Designing a minibinder against a DUF469 protein

A tryptophan in a loop near the end of the target chain was the landmark of this site, offering a broad aromatic face alongside a glycine-rich strand. The target was a DUF469 domain-containing protein from Bacteroidales, and its partner was a 93-residue minibinder.

The target sequence: MKKRLRKKLHRGEFRELGFSFDAKFKTDTEMQVVEAWLQELASLLNSHSLEMGGGWNSNVCGGFITRERGSVTPEEQDIVRKWFDEHGQNLESITVGELKDAWYGW

The starting binder: QSLKERLEYVREQAAEKNPKIGELFEELVKLLIEKGLEKKLRRIAKYFYHLIKEHPERLEEELKAIIEIVKKTPEGELEKIFNASFPIRFINQ

Backbone model:
């Protein structure tokens, strides 16, 4: 496949892989705890040149973790999984999605 | 460019769910450009494309929520919110 076509179709070196997460906090978790958790997650992501889009209401939050240009690696996904394990004291559940292309995944 | 084409694609995919949702996405894009946050549109497009595919039932609520945050937040504070992540809190309903 030619380089120009790979760029247009976001394949090969032009794929931009990311992954989702969905977190549910324990019912009586305070708002400040959820906010602090999200801020700490954002700091971890920034330290690896990653970003996330997402939202949160009450005790449920979800996000899609990506790199601005380029892909999240399996190693970076594992770093985030480990962070979730280490900082999951107030979580009822956490689901981490598989790596998918941010533009044409699916 | 590529970003403009992507934003239009995401708007079309949102409108296929509900024309109102397509209108909300377009409103969000225009609002962010007006507020000087055009550089954040790439991340927003990726997130809402993910939402269309994985959680379409959340689209309208989340679009309304982020539009309200962008409208109500002073511009200096708005850049801080988008530099780290999306707004921490979508309070709707």
């Amino acid at each position: 496949m030619k380089k120009r076509l790979r760029k247009k179709l976001h394949r090969g070196e032009f794929r931009e892989l990311g992954f989702s997460f969905d977190a549910k906090f324990k019912t009586d978790t305070e708002m400040q705890v959820v906010e602090a958790w999200l801020q700490e997650l954002a700091s971890l992501l920034n330290s690896h040149s990653l970003e996330m889009g997402g939202g949160w209401n009450s005790n449920v939050c979800g996000g899609f973790i990506t790199r601005e240009r380029g892909s999240v690696t399996p190693e970076e996904q594992d770093i985030v999984r480990k962070w979730f394990d280490e900082h999951g004291q107030n979580l009822e559940s956490i689901t981490v999605g598989e790596l998918k292309d941010a533009w044409y995944g699916w | 460019q590529s970003l403009k084409e992507r934003l239009e694609y995401v708007r079309e995919q949102a409108a296929e769910k509900n024309p109102k949702i397509g209108e909300l996405f377009e409103e969000l894009v225009k609002l962010l450009i007006e507020k000087g946050l055009e550089k954040k549109l790439r991340r927003i497009a990726k997130y809402f494309y993910h939402l269309i595919k994985e959680h379409p039932e959340r689209l309208e609520e989340e679009l309304k929520a982020i539009i309200e945050i962008v409208k109500k937040t002073p511009e200096g504070e708005l850049e801080k919110i988008f530099n780290a992540s999306f707004p921490i809190r979508f309070i709707n309903q």

All structures and binding changes here were computed by a predictive model, and none was measured.

At the outset, the binder's Arg6, in helix 1, and Arg42, Ala45, Lys46 and Tyr49, in helix 3, surrounded that landmark, the target's Trp103. Binder residues 85 to 90 lay along the target strand from Met52 to Trp56. Each trial made two substitutions in the template, meaning the best design so far.

Trial 1. Introducing Ala45 to Thr and Tyr47 to Phe decreased the binder's predicted affinity. In helix 3, Ala45 had rested against target Trp103, whereas the branched threonine found no lasting partner. Phe47 still covered target Gly53 and Gly54, though its missing hydroxyl may also have mattered.

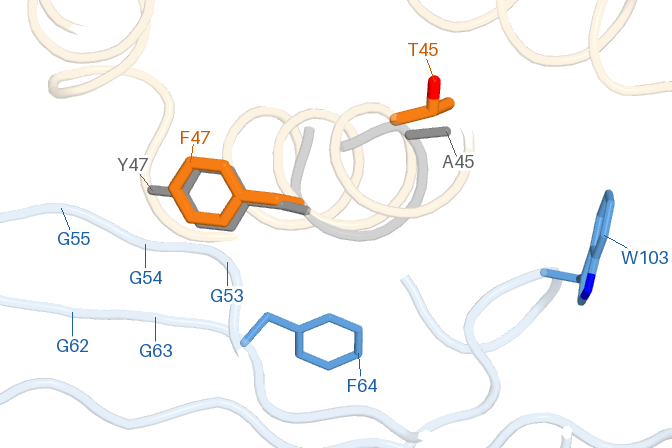
Ala45 to Thr and Tyr47 to Phe near target Gly53, Gly54 and Trp103, with old side chains gray, new ones orange and target residues blue. Dashes in these pictures mark polar contacts in a single prediction; the discussion ignores those that don't recur across predictions.

Trial 2. The Lys46 to Tyr, Tyr47 to His variant's predicted affinity sank far below the template's. Lys46 had formed a salt bridge with target Glu16 and hydrogen bonds to the target backbone at Arg67 and Glu68. The variant could not be placed reliably, so blaming the loss of that network was only an inference.

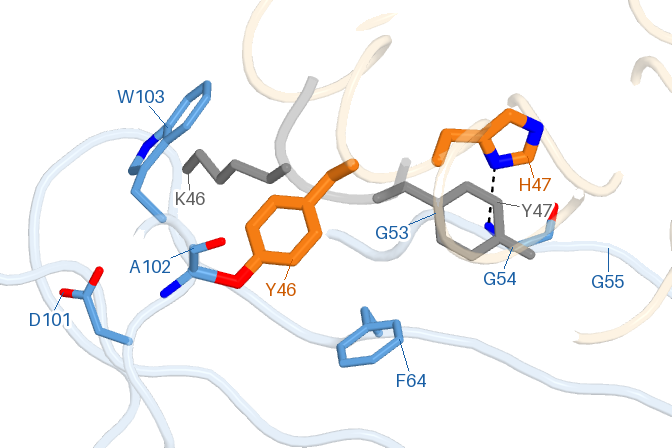
Lys46 to Tyr and Tyr47 to His near target Gly53, Gly54, Phe64 and Trp103.

Trial 3. Glu54 to Asp with Arg89 to Tyr was worth a look, because it improved modelled binding. The shorter acid in helix 3 traded contact with target Trp106 for a salt bridge to target Lys100, a plausible source of the gain. In the binder's strand, Arg89 had leaned on target Trp56, while Tyr89 only grazed target Gly54. Both substitutions entered the template.

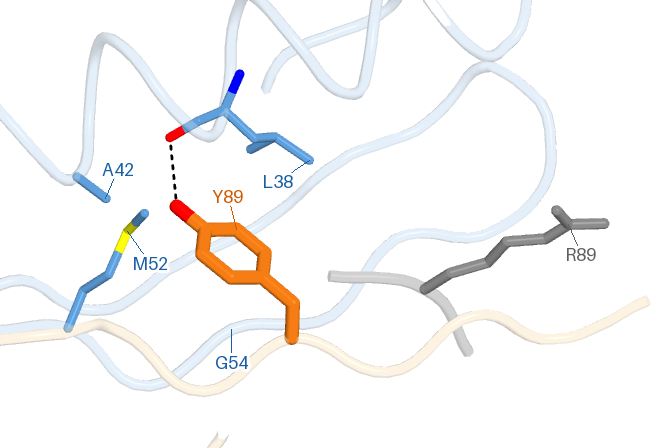
Arg89 to Tyr near target Met52 and Gly54, with the old binder laid onto the new pose.

Trial 4. The prediction for Arg42 to Gln with Lys53 to Met was weaker binding. Neutral Gln42 kept the hydrogen bond to target Glu68's backbone and escaped the like charge of target Arg69, but forfeited the salt bridge to target Glu16. Met53 also lost the lysine's contact with target Trp106.

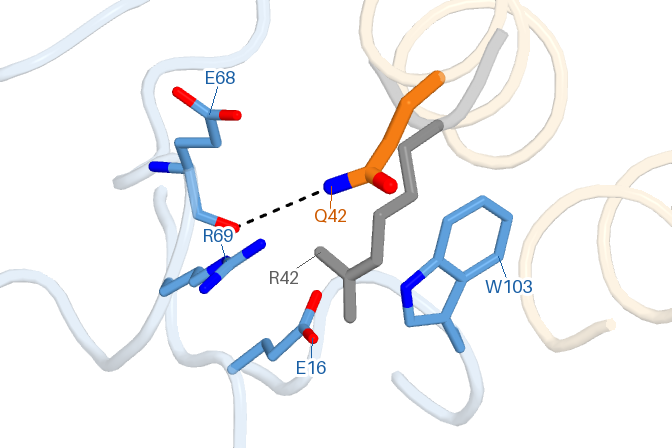
Arg42 to Gln near target Glu16, Glu68 and Arg69.

Trial 5. With Arg6 to Lys and Arg42 to Gln in place, predicted binding fell sharply. Lys6 stayed against target Trp103 and gained a salt bridge to target Glu16, while Gln42 made only glancing contacts. The new bridge apparently could not replace Arg42's network.

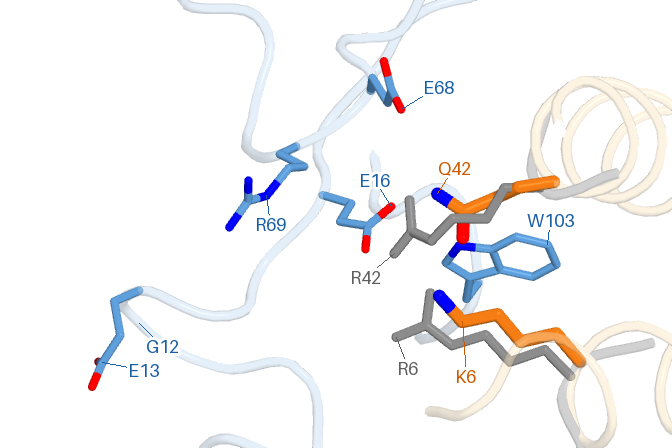
Arg6 to Lys and Arg42 to Gln near target Glu16, Glu68 and Trp103.

Trial 6. Introducing Pro87 to Val and Phe90 to Tyr increased predicted affinity. Proline, which lacks a backbone amide hydrogen, had simply rested on target Met52. Valine made backbone hydrogen bonds with target Met52 and Gly54, suggesting better strand pairing. Tyr90 settled onto target Trp56, which the template's phenylalanine had only brushed. Both were carried forward.

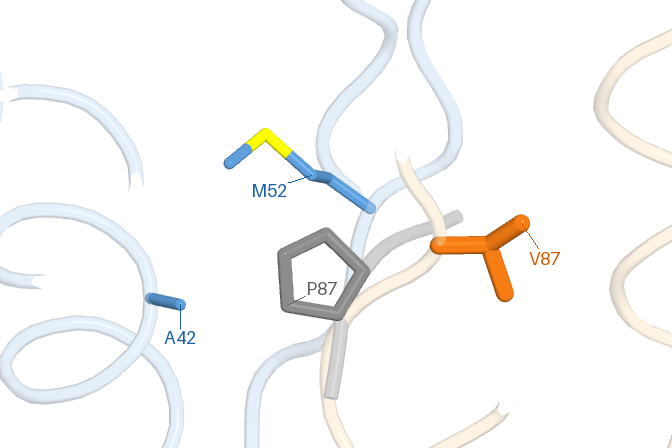
Pro87 to Val near target Ala42 and Met52.

Trial 7. The Arg6 to His, Ala45 to Tyr variant's computed affinity dropped far below the template's. Both new rings touched target Trp103, as their predecessors had, but the distant strand pairing changed, with binder Val87 losing its bond to target Met52. The added bulk may have nudged the binder, though the contacts did not explain so large a loss.

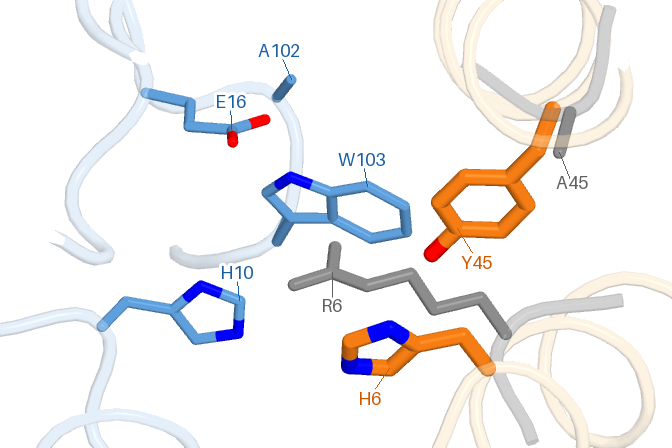
Arg6 to His and Ala45 to Tyr near target Trp103.

Trial 8. Arg6 to Leu with Arg42 to Lys deserved a look, because it impaired predicted binding. Leu6 still met target Trp103, and Lys42 preserved the salt bridge to target Glu16. However, binder positions 42 and 46 both lost their hydrogen bonds to target Glu68, hinting that arginine supplied more than charge.

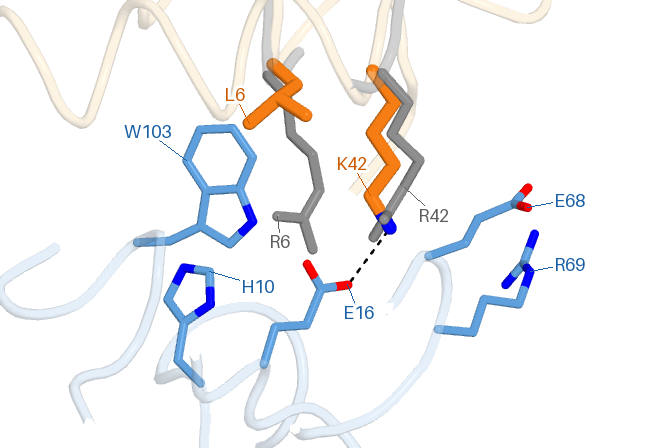
Arg6 to Leu and Arg42 to Lys near target Glu16, Glu68 and Trp103.

Trial 9. The forecast for Phe86 to Tyr with Ile91 to Val was weaker binding. Phe86 had nestled against target Ala42 and Met52, whereas the more polar tyrosine scarcely reached the methionine. Val91 lost the isoleucine's backbone bond to target Trp56 and its contact with target Asn57, so both ends of the paired segment seemed to loosen.

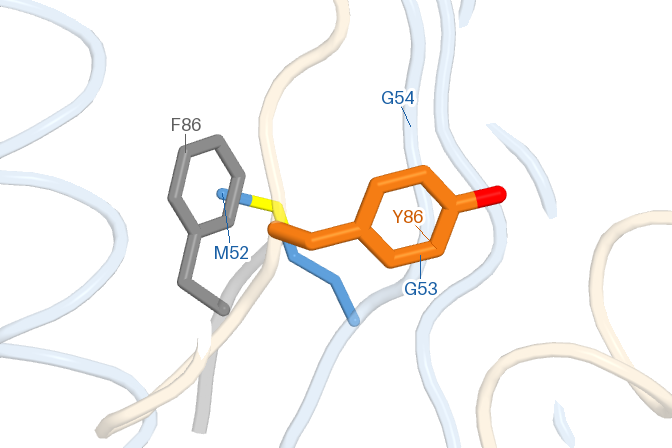
Phe86 to Tyr near target Met52, Gly53 and Gly54, with the old binder laid onto the new pose.

Trial 10. With Tyr49 to Arg and Phe86 to Trp in place, predicted binding stayed about level. Arg49 preserved the tyrosine's contacts with target Ala102 and Trp103. Trp86 exchanged packing against target Ala42 and Met52 for backbone bonds to the target strand, perhaps an even trade. The template stood.

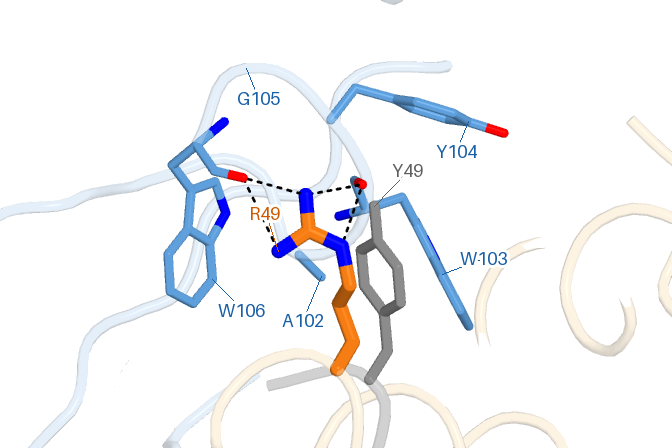
Tyr49 to Arg near target Ala102, Trp103 and Trp106.

Trial 11. Introducing Lys46 to Tyr and Tyr49 to Phe lowered predicted affinity. Tyr46 lay against target Phe64 and Thr66 without the lysine's salt bridges to target Glu16 and Glu51. Phe49, lacking a hydroxyl, lost the hydrogen bond to target Trp103's backbone. The binder shifted, and its Arg42 also let go of target Glu16.

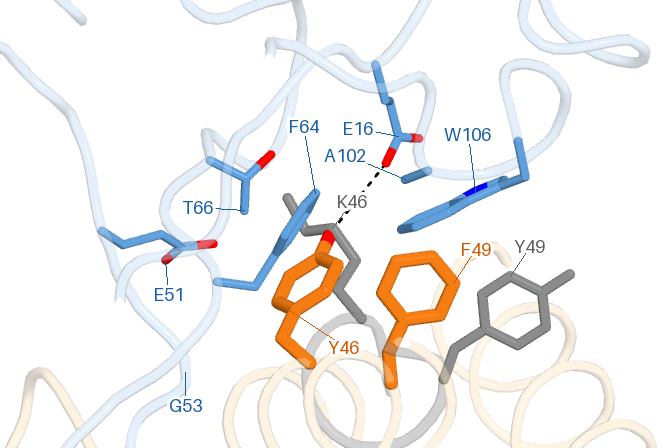
Lys46 to Tyr and Tyr49 to Phe near target Glu16, Glu51, Phe64 and Thr66.

Trial 12. The His55 to Arg, Ala84 to Gly variant's predicted affinity rose above the template's. His55, in a binder loop, had hardly reached target Asp22. The longer, positive arginine formed a salt bridge there and a hydrogen bond to target Ser20. Gly84 made little contact, but its flexibility may have helped binder Ser85 bond to target Met52's backbone. Both joined the template.

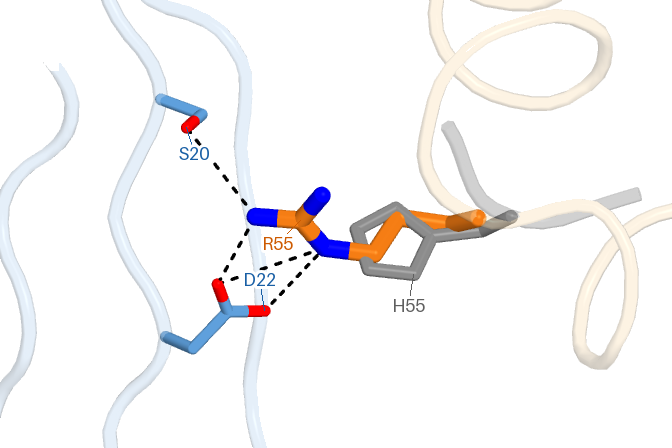
His55 to Arg near target Ser20 and Asp22.

Trial 13. Ser85 to Asn with Asn92 to Asp merited a look, because it greatly impaired modelled binding. Position 85's hydrogen bond moved from the target strand at Met52 to the target helix at Ala42. Asp92 touched target Asn57 but lost the asparagine's hydrogen bond. These two loop residues may have been securing the strand's ends.

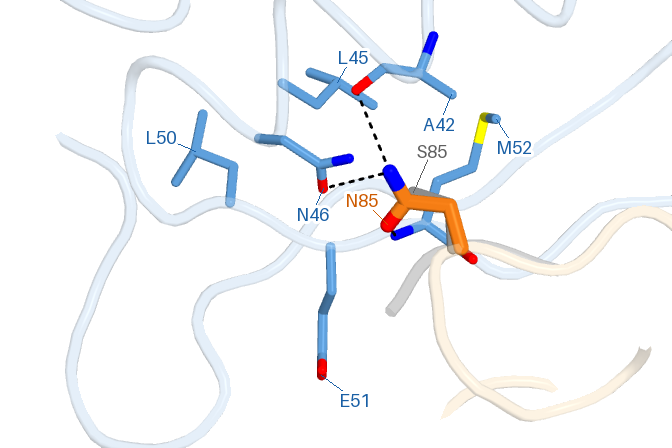
Ser85 to Asn near target Ala42, Glu51 and Met52.

Trial 14. Ile88 to Val with Tyr90 to Lys was predicted to weaken binding. Both positions kept their backbone hydrogen bonds, but Lys90 no longer covered target Gly55 and Trp56, and binder Arg58 lost its salt bridge to target Asp22. Strand pairing seemed to need support from the side chains.

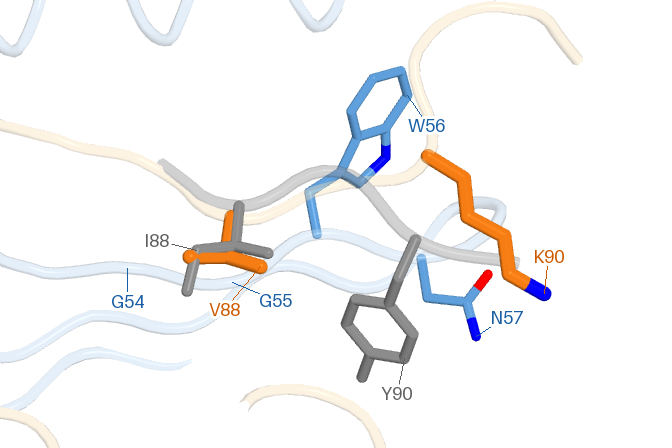
Ile88 to Val and Tyr90 to Lys near target Gly55, Trp56 and Asn57.

Trial 15. With Ile52 to Ala and Tyr89 to Lys in place, computed binding fell steeply. By now Tyr89 lay against target Met31 and Trp56, and lysine retained only the tryptophan. Neither residue at binder position 52 held a steady target contact, so any cost there was probably indirect, perhaps through poorer support for helix 3.

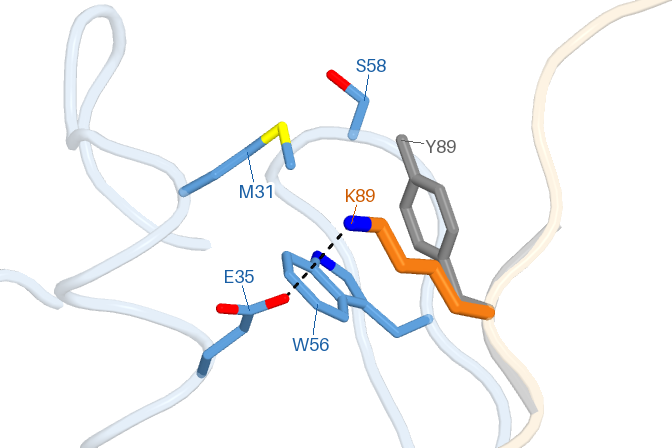
Tyr89 to Lys near target Met31 and Trp56.

Trial 16. Introducing Tyr49 to Leu and Ile91 to Pro left predicted affinity essentially unchanged. Leu49 gave up a hydrogen bond but still pressed against target Trp103 and Trp106, while position 91 only skimmed target Asn57 before and after. Neither substitution was kept.

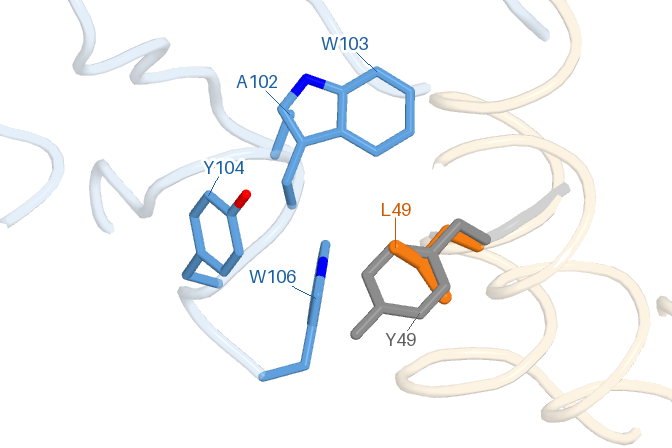
Tyr49 to Leu near target Trp103 and Trp106.

Trial 17. The Arg6 to Met, Glu62 to Leu variant's predicted affinity sank far beneath the template's. Met6 remained on target Trp103, and Leu62, in helix 4, lost only faint contacts with target Gly54 and Gly55. Yet the binder shifted, breaking polar links to target Ser20, Gly55 and Lys100. The local contacts did not reveal why.

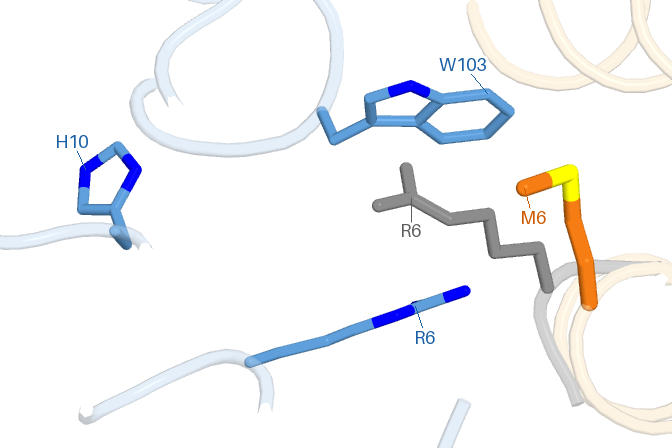
Binder Arg6 to Met near the target's own Arg6, His10 and Trp103.

The best design came from trial 12, and its predicted binding was far better than the starting binder's, with a confidently modelled interface. It carried Glu54 to Asp, His55 to Arg, Ala84 to Gly, Pro87 to Val, Arg89 to Tyr and Phe90 to Tyr.

Its sequence: QSLKERLEYVREQAAEKNPKIGELFEELVKLLIEKGLEKKLRRIAKYFYHLIKDRPERLEEELKAIIEIVKKTPEGELEKIFNGSFVIYYINQ

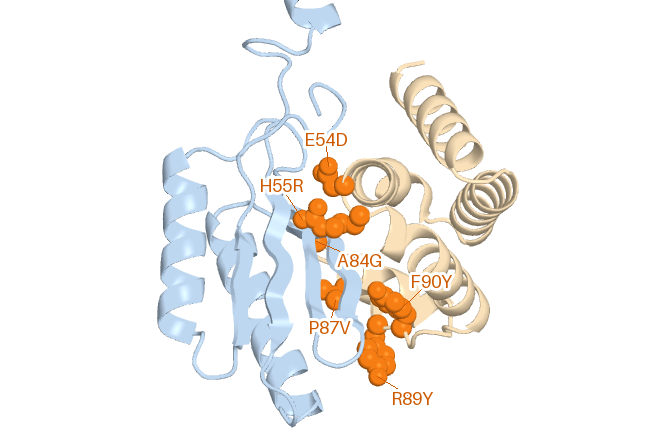
The final complex, with the target pale blue, the binder pale orange and side chains that differ from the start as orange spheres.

So what did this target want? Because substitutions came in pairs, each preference remained an inference. Around target Trp103 and Glu16, the predictions favored the binder's Arg6, Arg42 and Lys46, long positive side chains that together supplied packing, salt bridges and hydrogen bonds. They also favored binder Tyr47 over the target's glycines, and complementary charges further along: binder Asp54 for target Lys100, and binder Arg55 and Arg58 for target Asp22. Binder position 49 was more forgiving, accepting arginine or leucine that still reached target Trp103.

Along the target's Met52 to Trp56, the predictions favored a binder strand paired backbone to backbone, finally through positions 86, 88 and 90. That segment did best with valine at 87, tyrosines at 89 and 90, and the small hydrogen-bonding Ser85 and Asn92 at its ends. The binder changes they argued against were proline at 87, lysine in place of those two tyrosines, extra bulk at 45, and the loss of positive charge at 42 or 46.